A surface of helices that mixes greasy side chains with charged ones poses an awkward chemical problem: a binder has to cover the hydrocarbon without stranding a charge away from water. The target here, the bacterial ribonuclease VapC, offers such a surface, and the binder is a nanobody.

Target sequence: MILLDSSAWIEYFTKGPLSKEITHTIKSEEDILVPTIVIFEVYRKIKQLVSAEEGLIATAFLSSFDSIELTREIALSAADLSSEHHLGMADSFILATAQHHNALLITLDHDFIKIPGVKVLKRK

Starting nanobody: EVQLVESGGGLVQPGGSLRLSCTASGMISKILGMGWYRQAPGNQRELAATIYTDQPPRYADSVKGRFTISRDKNTVYLQMNSLKPEDTAVYYCHLVALLPGYGIKRYWGQGTQVTVSS

Co-folded model of the target and the binder:
Amino acid sequence: MILLDSSAWIEYFTKGPLSKEITHTIKSEEDILVPTIVIFEVYRKIKQLVSAEEGLIATAFLSSFDSIELTREIALSAADLSSEHHLGMADSFILATAQHHNALLITLDHDFIKIPGVKVLKRK
Amino acid sequence: EVQLVESGGGLVQPGGSLRLSCTASGMISKILGMGWYRQAPGNQRELAATIYTDQPPRYADSVKGRFTISRDKNTVYLQMNSLKPEDTAVYYCHLVALLPGYGIKRYWGQGTQVTVSS
Repeated sequence: MILLDSSAWIEYFTKGPLSKEITHTIKSEEDILVPTIVIFEVYRKIKQLVSAEEGLIATAFLSSFDSIELTREIALSAADLSSEHHLGMADSFILATAQHHNALLITLDHDFIKIPGVKVLKRK
Repeated sequence: EVQLVESGGGLVQPGGSLRLSCTASGMISKILGMGWYRQAPGNQRELAATIYTDQPPRYADSVKGRFTISRDKNTVYLQMNSLKPEDTAVYYCHLVALLPGYGIKRYWGQGTQVTVSS
């Protein structure tokens, strides 16, 4: 069970240097979780970088996976993780969601490099 | 091979109605979106209406309240009411599909002529 954050999804949709590794990961995993906050970030960023249409295509593709809603329990855990790891709000919700579901968090964001249960993909 | 089959175009008087349809077929893992674009002579192709999976329909401002897009599996429909001469164009079906192997591809129909004569 894995959870890709917005940085990993954006790399996939924009066909960045790590997109082939991410594609392989998506094809080999049966359980991929998509928090609704990741949908927000992906839509906004792809809309900005490419177009509104590409943003809608990306979110339609994400609907193929399990959508995880933000809950009161996840929000409280995220607040503790935000303080503990000095994470912004979105990153703390994403990490809390991954931990709540025992999912491996996959990201390109180096802010996660020291956090257990996170795989940080390295750009060349 | 992915194919799009369009129908429903024609000639109508101002104030009339037409219903366009477009059916996608072939090796498609998931339809991500379908829609209708139009191109009047001398103009660029422009959006008329789109519907992406799990999202509300979207319309160009020029057709809001008059056109209705809907989708049933692999078929997209455009109900065009209160037609005006400025709606005269070739209407192109547009498909965004996820193929086996996780490729996202875009397809265009051949176009169907809609003519609103005053």

Numbering runs sequentially along each chain, not by an antibody scheme. Each step changes the parent sequence, the best nanobody so far, and is judged against it. All structures and binding effects are computed and would need confirming by experiment.

Is G101D predicted to strengthen or weaken binding? This CDR3 glycine only grazes the target's K27.

Prediction: Strengthen it, so D101 joins the parent sequence. The aspartate also only grazes K27, while the binder's K30 gains contact with target S64. A negative charge near a lysine may help, but no salt bridge appears.

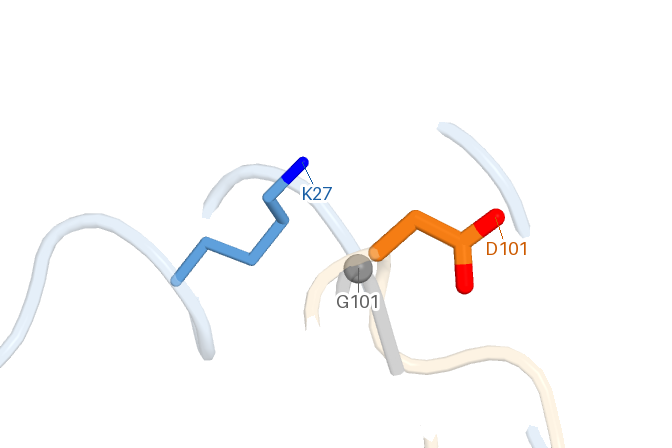
G101D beside target K27, with the old side chain gray, the new one orange and the target blue. These views use one predicted model apiece and draw its polar contacts as dashes; only those that persist from model to model count as bonds in the text.

Does Y102I retain less affinity than the parent sequence? The CDR3 tyrosine rests against target I26 and K27.

Prediction: Yes, it retains less. Isoleucine makes no lasting contact with the target, perhaps because a short side chain branched next to the backbone cannot reach that patch.

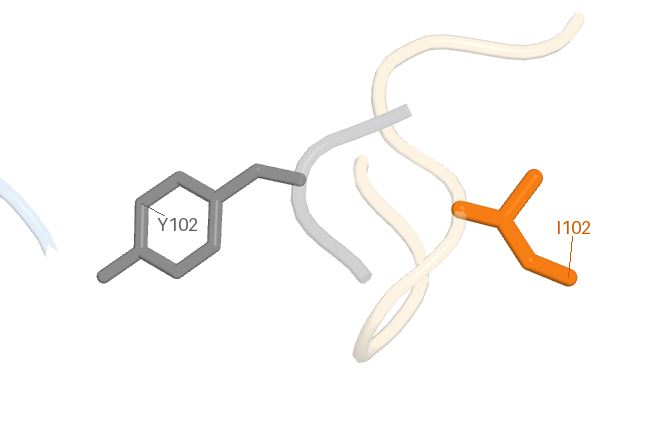
Y102I, with the old binder laid onto the new pose and no target residue close enough to draw.

If we introduce K30R, does binding go down? This CDR1 lysine leans on target S64.

Prediction: No, it holds steady, and K30 stays. Arginine keeps the S64 contact, and the binder's I104 picks up target F13. One long, positive side chain seems as good as the other.

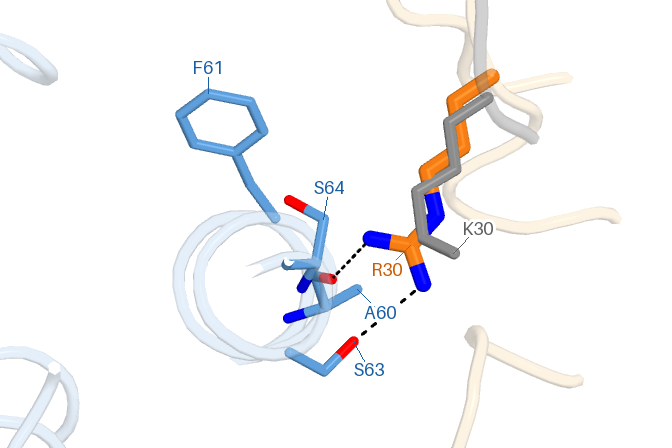
K30R near target A60, F61, S63 and S64.

Is Y102L worth synthesizing for tighter binding? It replaces the tyrosine lying on target I26 and K27.

Prediction: Probably not; binding looks unchanged. Leucine keeps both contacts, and its backbone hydrogen-bonds to target Y12. Elsewhere, the binder's K30 gains a hydrogen bond to target S63, its Y37 loses one to target E53, and its D54 stops packing against S63. Leucine branches farther out than isoleucine, which may let it stand in for the ring.

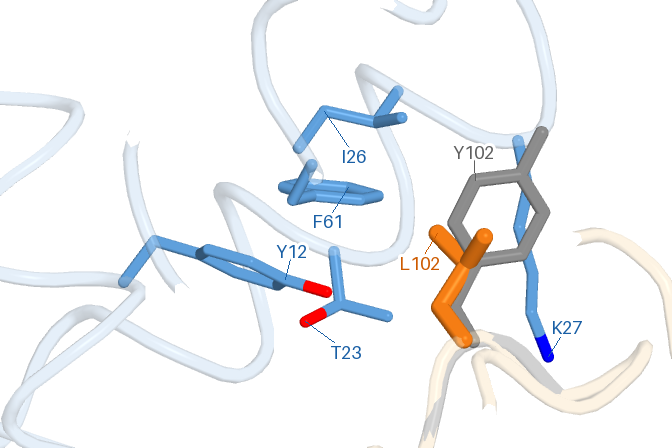
Y102L among target Y12, T23, I26, K27 and F61.

Should L32E strengthen or weaken binding? This CDR1 leucine covers target A60 and F61.

Prediction: Weaken it greatly. The model finds no reliable pose, so new contacts are unknown. Pressing a carboxylate against nonpolar side chains would probably cost it water without supplying a partner.

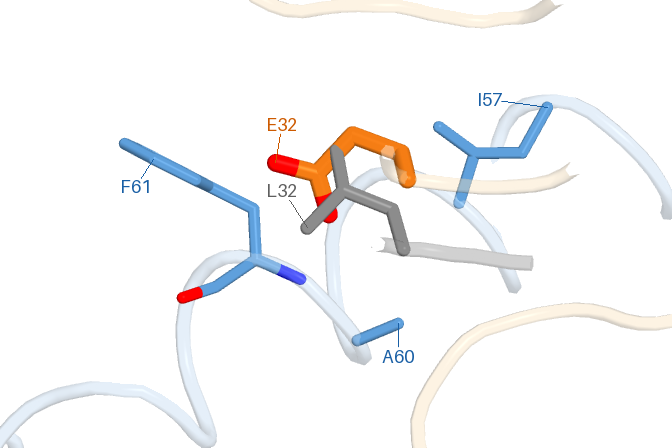
L32E near target I57, A60 and F61.

Does L32M/Y52F/D54N retain less affinity? L32 covers target A60 and F61. In CDR2, Y52 hydrogen-bonds to target E53 and lies on L56 and I57, while D54 hydrogen-bonds to target S63.

Prediction: Yes, far less, and its placement is uncertain. Each change looks mild, though phenylalanine lacks the hydroxyl that suits E53. With all three made together, none can be singled out.

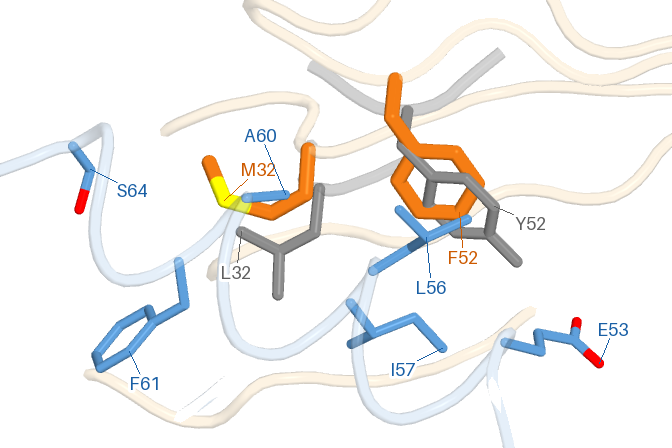
Y52F and L32M with target E53, L56, I57, A60, F61 and S64.

With Y52G, does binding go down? This removes the side chain that touches target E53, L56 and I57.

Prediction: Yes, it drops sharply, with no dependable pose. Glycine offers neither ring nor hydroxyl, so it probably gives up the packing and the hydrogen bond at once.

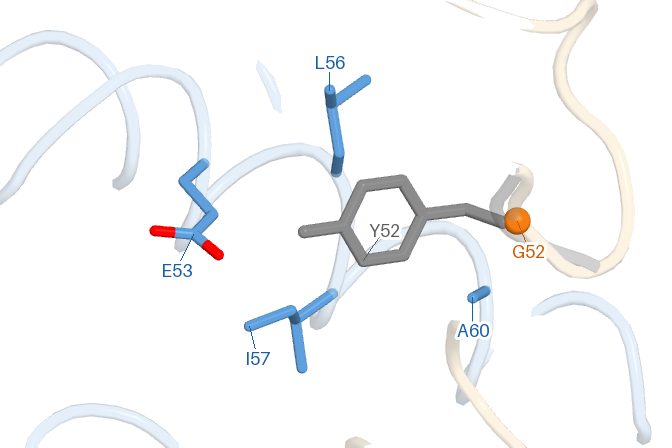
Y52G laid onto the earlier design's pose, beside target E53, L56, I57 and A60.

Is L32W worth making? It puts a large aromatic where leucine meets target A60 and F61.

Prediction: No, it probably binds much worse, and the model cannot place it reliably. Tryptophan may simply be too bulky. Taken with the glutamate result, this suggests that both size and polarity matter here.

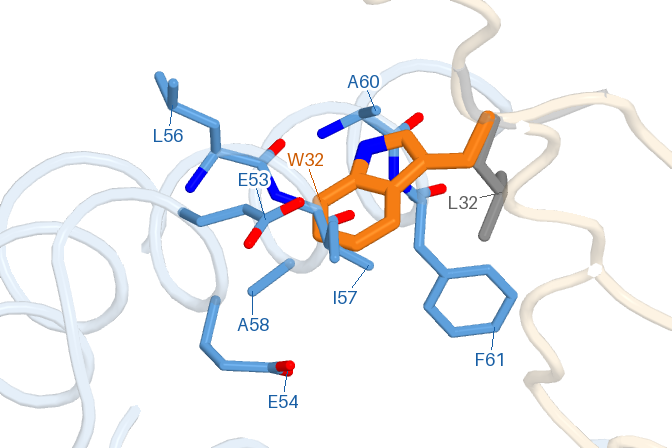
L32W laid onto the earlier design's pose, near target E53, E54, L56, I57, A58, A60 and F61.

Is Y52W expected to strengthen or weaken binding? The tyrosine it replaces bonds to target E53 and covers L56 and I57.

Prediction: Weaken it severely, leaving the pose in doubt. Tryptophan has both a ring and a hydrogen-bond donor, but its different shape probably cannot position them as tyrosine does.

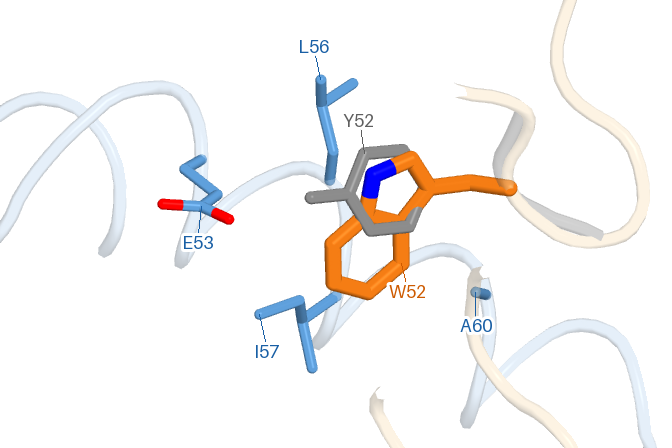
Y52W laid onto the earlier design's pose, beside target E53, L56, I57 and A60.

Does L32F/Y52Q/Y102F hold less affinity? On the target, L32 touches A60 and F61, Y52 touches E53, L56 and I57, and Y102 touches I26 and K27.

Prediction: Yes, much less, with no trustworthy pose. Positions 32 and 52 are plausible culprits given their earlier sensitivity, so this says little about Y102F.

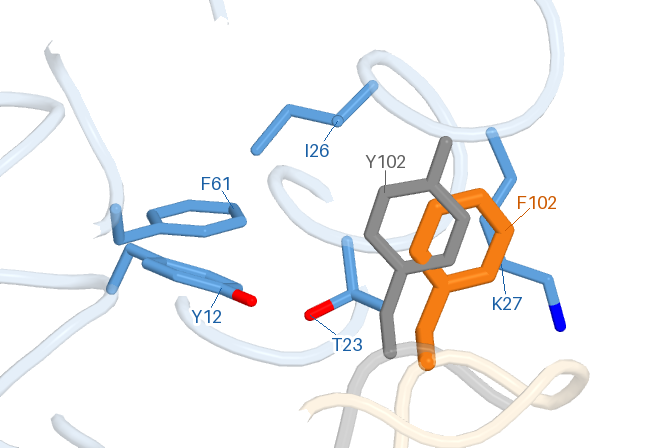
Y102F laid onto the earlier design's pose, among target Y12, T23, I26, K27 and F61.

If we introduce R106H, does binding fall? This CDR3 arginine forms salt bridges with target E53 and E54.

Prediction: No, it goes up, and H106 enters the parent sequence. Histidine only brushes E53, E54 and I57, while the binder's I104 gains contact with target F13. That contact also appeared with K30R without a benefit, so it is an incomplete explanation. Exposed salt bridges compete with water and may have been worth little.

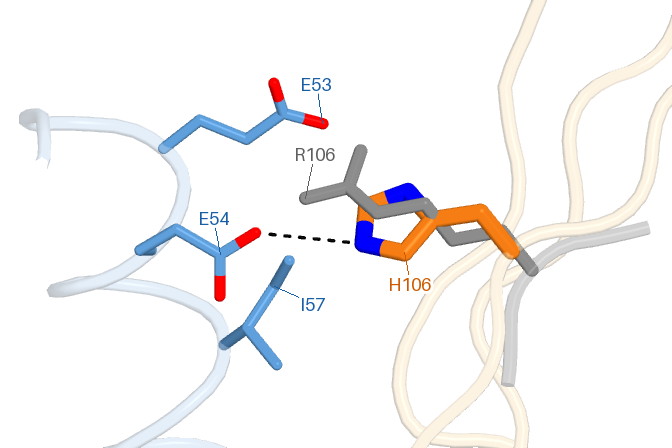
R106H beside target E53, E54 and I57.

Is K30S/R58Y/H94R worth synthesizing? K30 leans on target S64, R58 in CDR2 rests on target L56, and H94 at the base of CDR3 skims target E53.

Prediction: No, it probably binds far worse. R94 makes a salt bridge with E53, but S30 and Y58 lose steady contact, and the binder's I104 leaves target F13. The lost packing may outweigh the new charge pair, though no change is isolated.

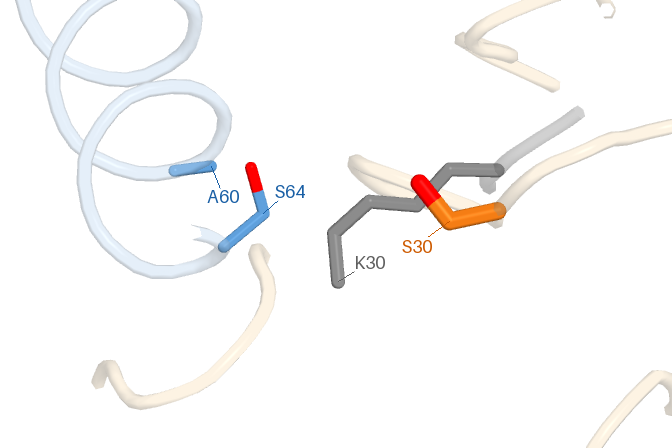
K30S near target A60 and S64.

Should Y52M strengthen or weaken binding? Again, the outgoing tyrosine engages target E53, L56 and I57.

Prediction: Weaken it greatly, with no credible pose. Methionine is greasy but has neither a flat ring nor a donor for E53. Alongside glycine and tryptophan, it suggests a need for tyrosine's particular shape and chemistry.

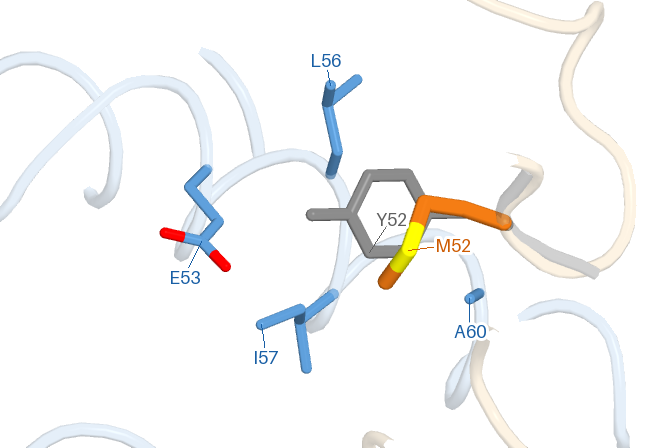
Y52M laid onto the earlier design's pose, beside target E53, L56, I57 and A60.

Does D54E retain less affinity? The aspartate touches and hydrogen-bonds to target S63.

Prediction: No, it retains about the same, and the parent sequence stands. Glutamate keeps the touch but loses the bond, while the binder's K30 gains one to target S64. The S63 bond seems dispensable, or at least replaceable.

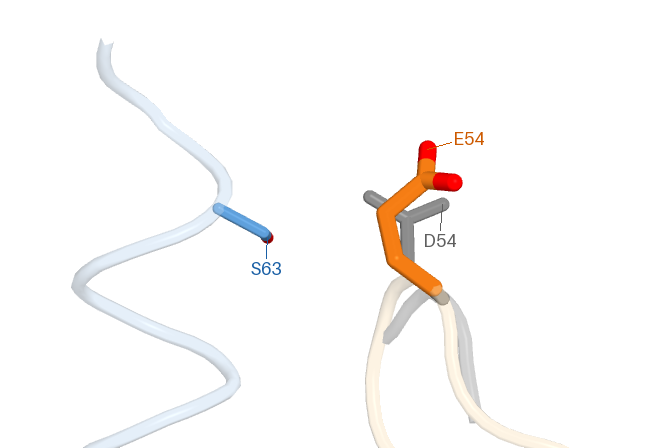
D54E beside target S63.

With T53A/D54G/K105E, does binding go down? In CDR2, T53 grazes target A60 and S63, and D54 bonds to S63. K105 in CDR3 has no steady partner.

Prediction: No, it goes up, and all three changes are kept. A53 still grazes A60 and S63, G54 just brushes S63, and E105 stays out of regular contact. These contacts do not explain the gain. Loop shape or overall charge might, but no single change can take the credit.

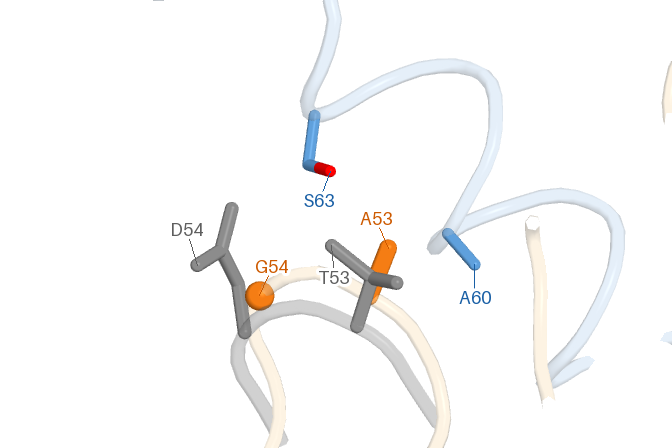
T53A and D54G near target A60 and S63.

The best design carries T53A/D54G/G101D/K105E/R106H. It is predicted to bind far better than the starting nanobody, with a confidently modelled interface.

Final nanobody: EVQLVESGGGLVQPGGSLRLSCTASGMISKILGMGWYRQAPGNQRELAATIYAGQPPRYADSVKGRFTISRDKNTVYLQMNSLKPEDTAVYYCHLVALLPDYGIEHYWGQGTQVTVSS

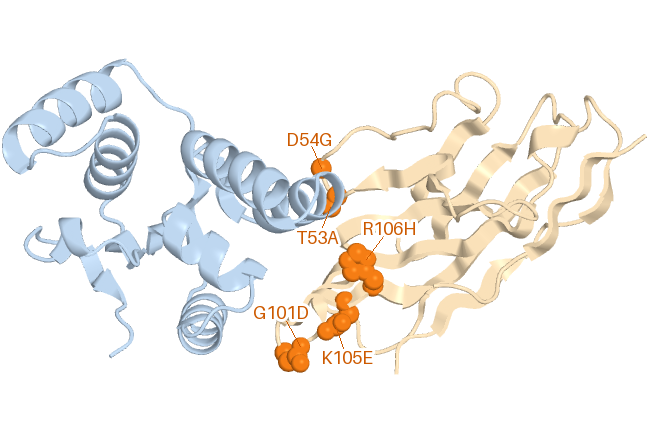
The whole final complex, with the target pale blue, the binder pale orange and side chains that differ from the start as orange spheres.

For this target, the predictions favor a closely fitted nonpolar core. Keep leucine at binder position 32, over target A60 and F61, and tyrosine at 52, covering target L56 and I57 while bonding to E53. Position 102 suits tyrosine or leucine against target I26 and K27. The binder's V96, L98 and I104 add packing on target I57, F61 and F13 respectively, though none was varied.

Around that core, the binder's Y37 hydrogen-bonds to target E53, its Q55 to target T59 and the L56 backbone, and its R58 rests on L56. Lysine or arginine serves at 30. The predictions also favor aspartate at 101, the A53/G54/E105 combination, and histidine at 106, which hydrogen-bonds to target E54 in the final model. They argue against negative charge or great bulk at 32, replacing Y52, isoleucine at 102, and giving up packing for a salt bridge.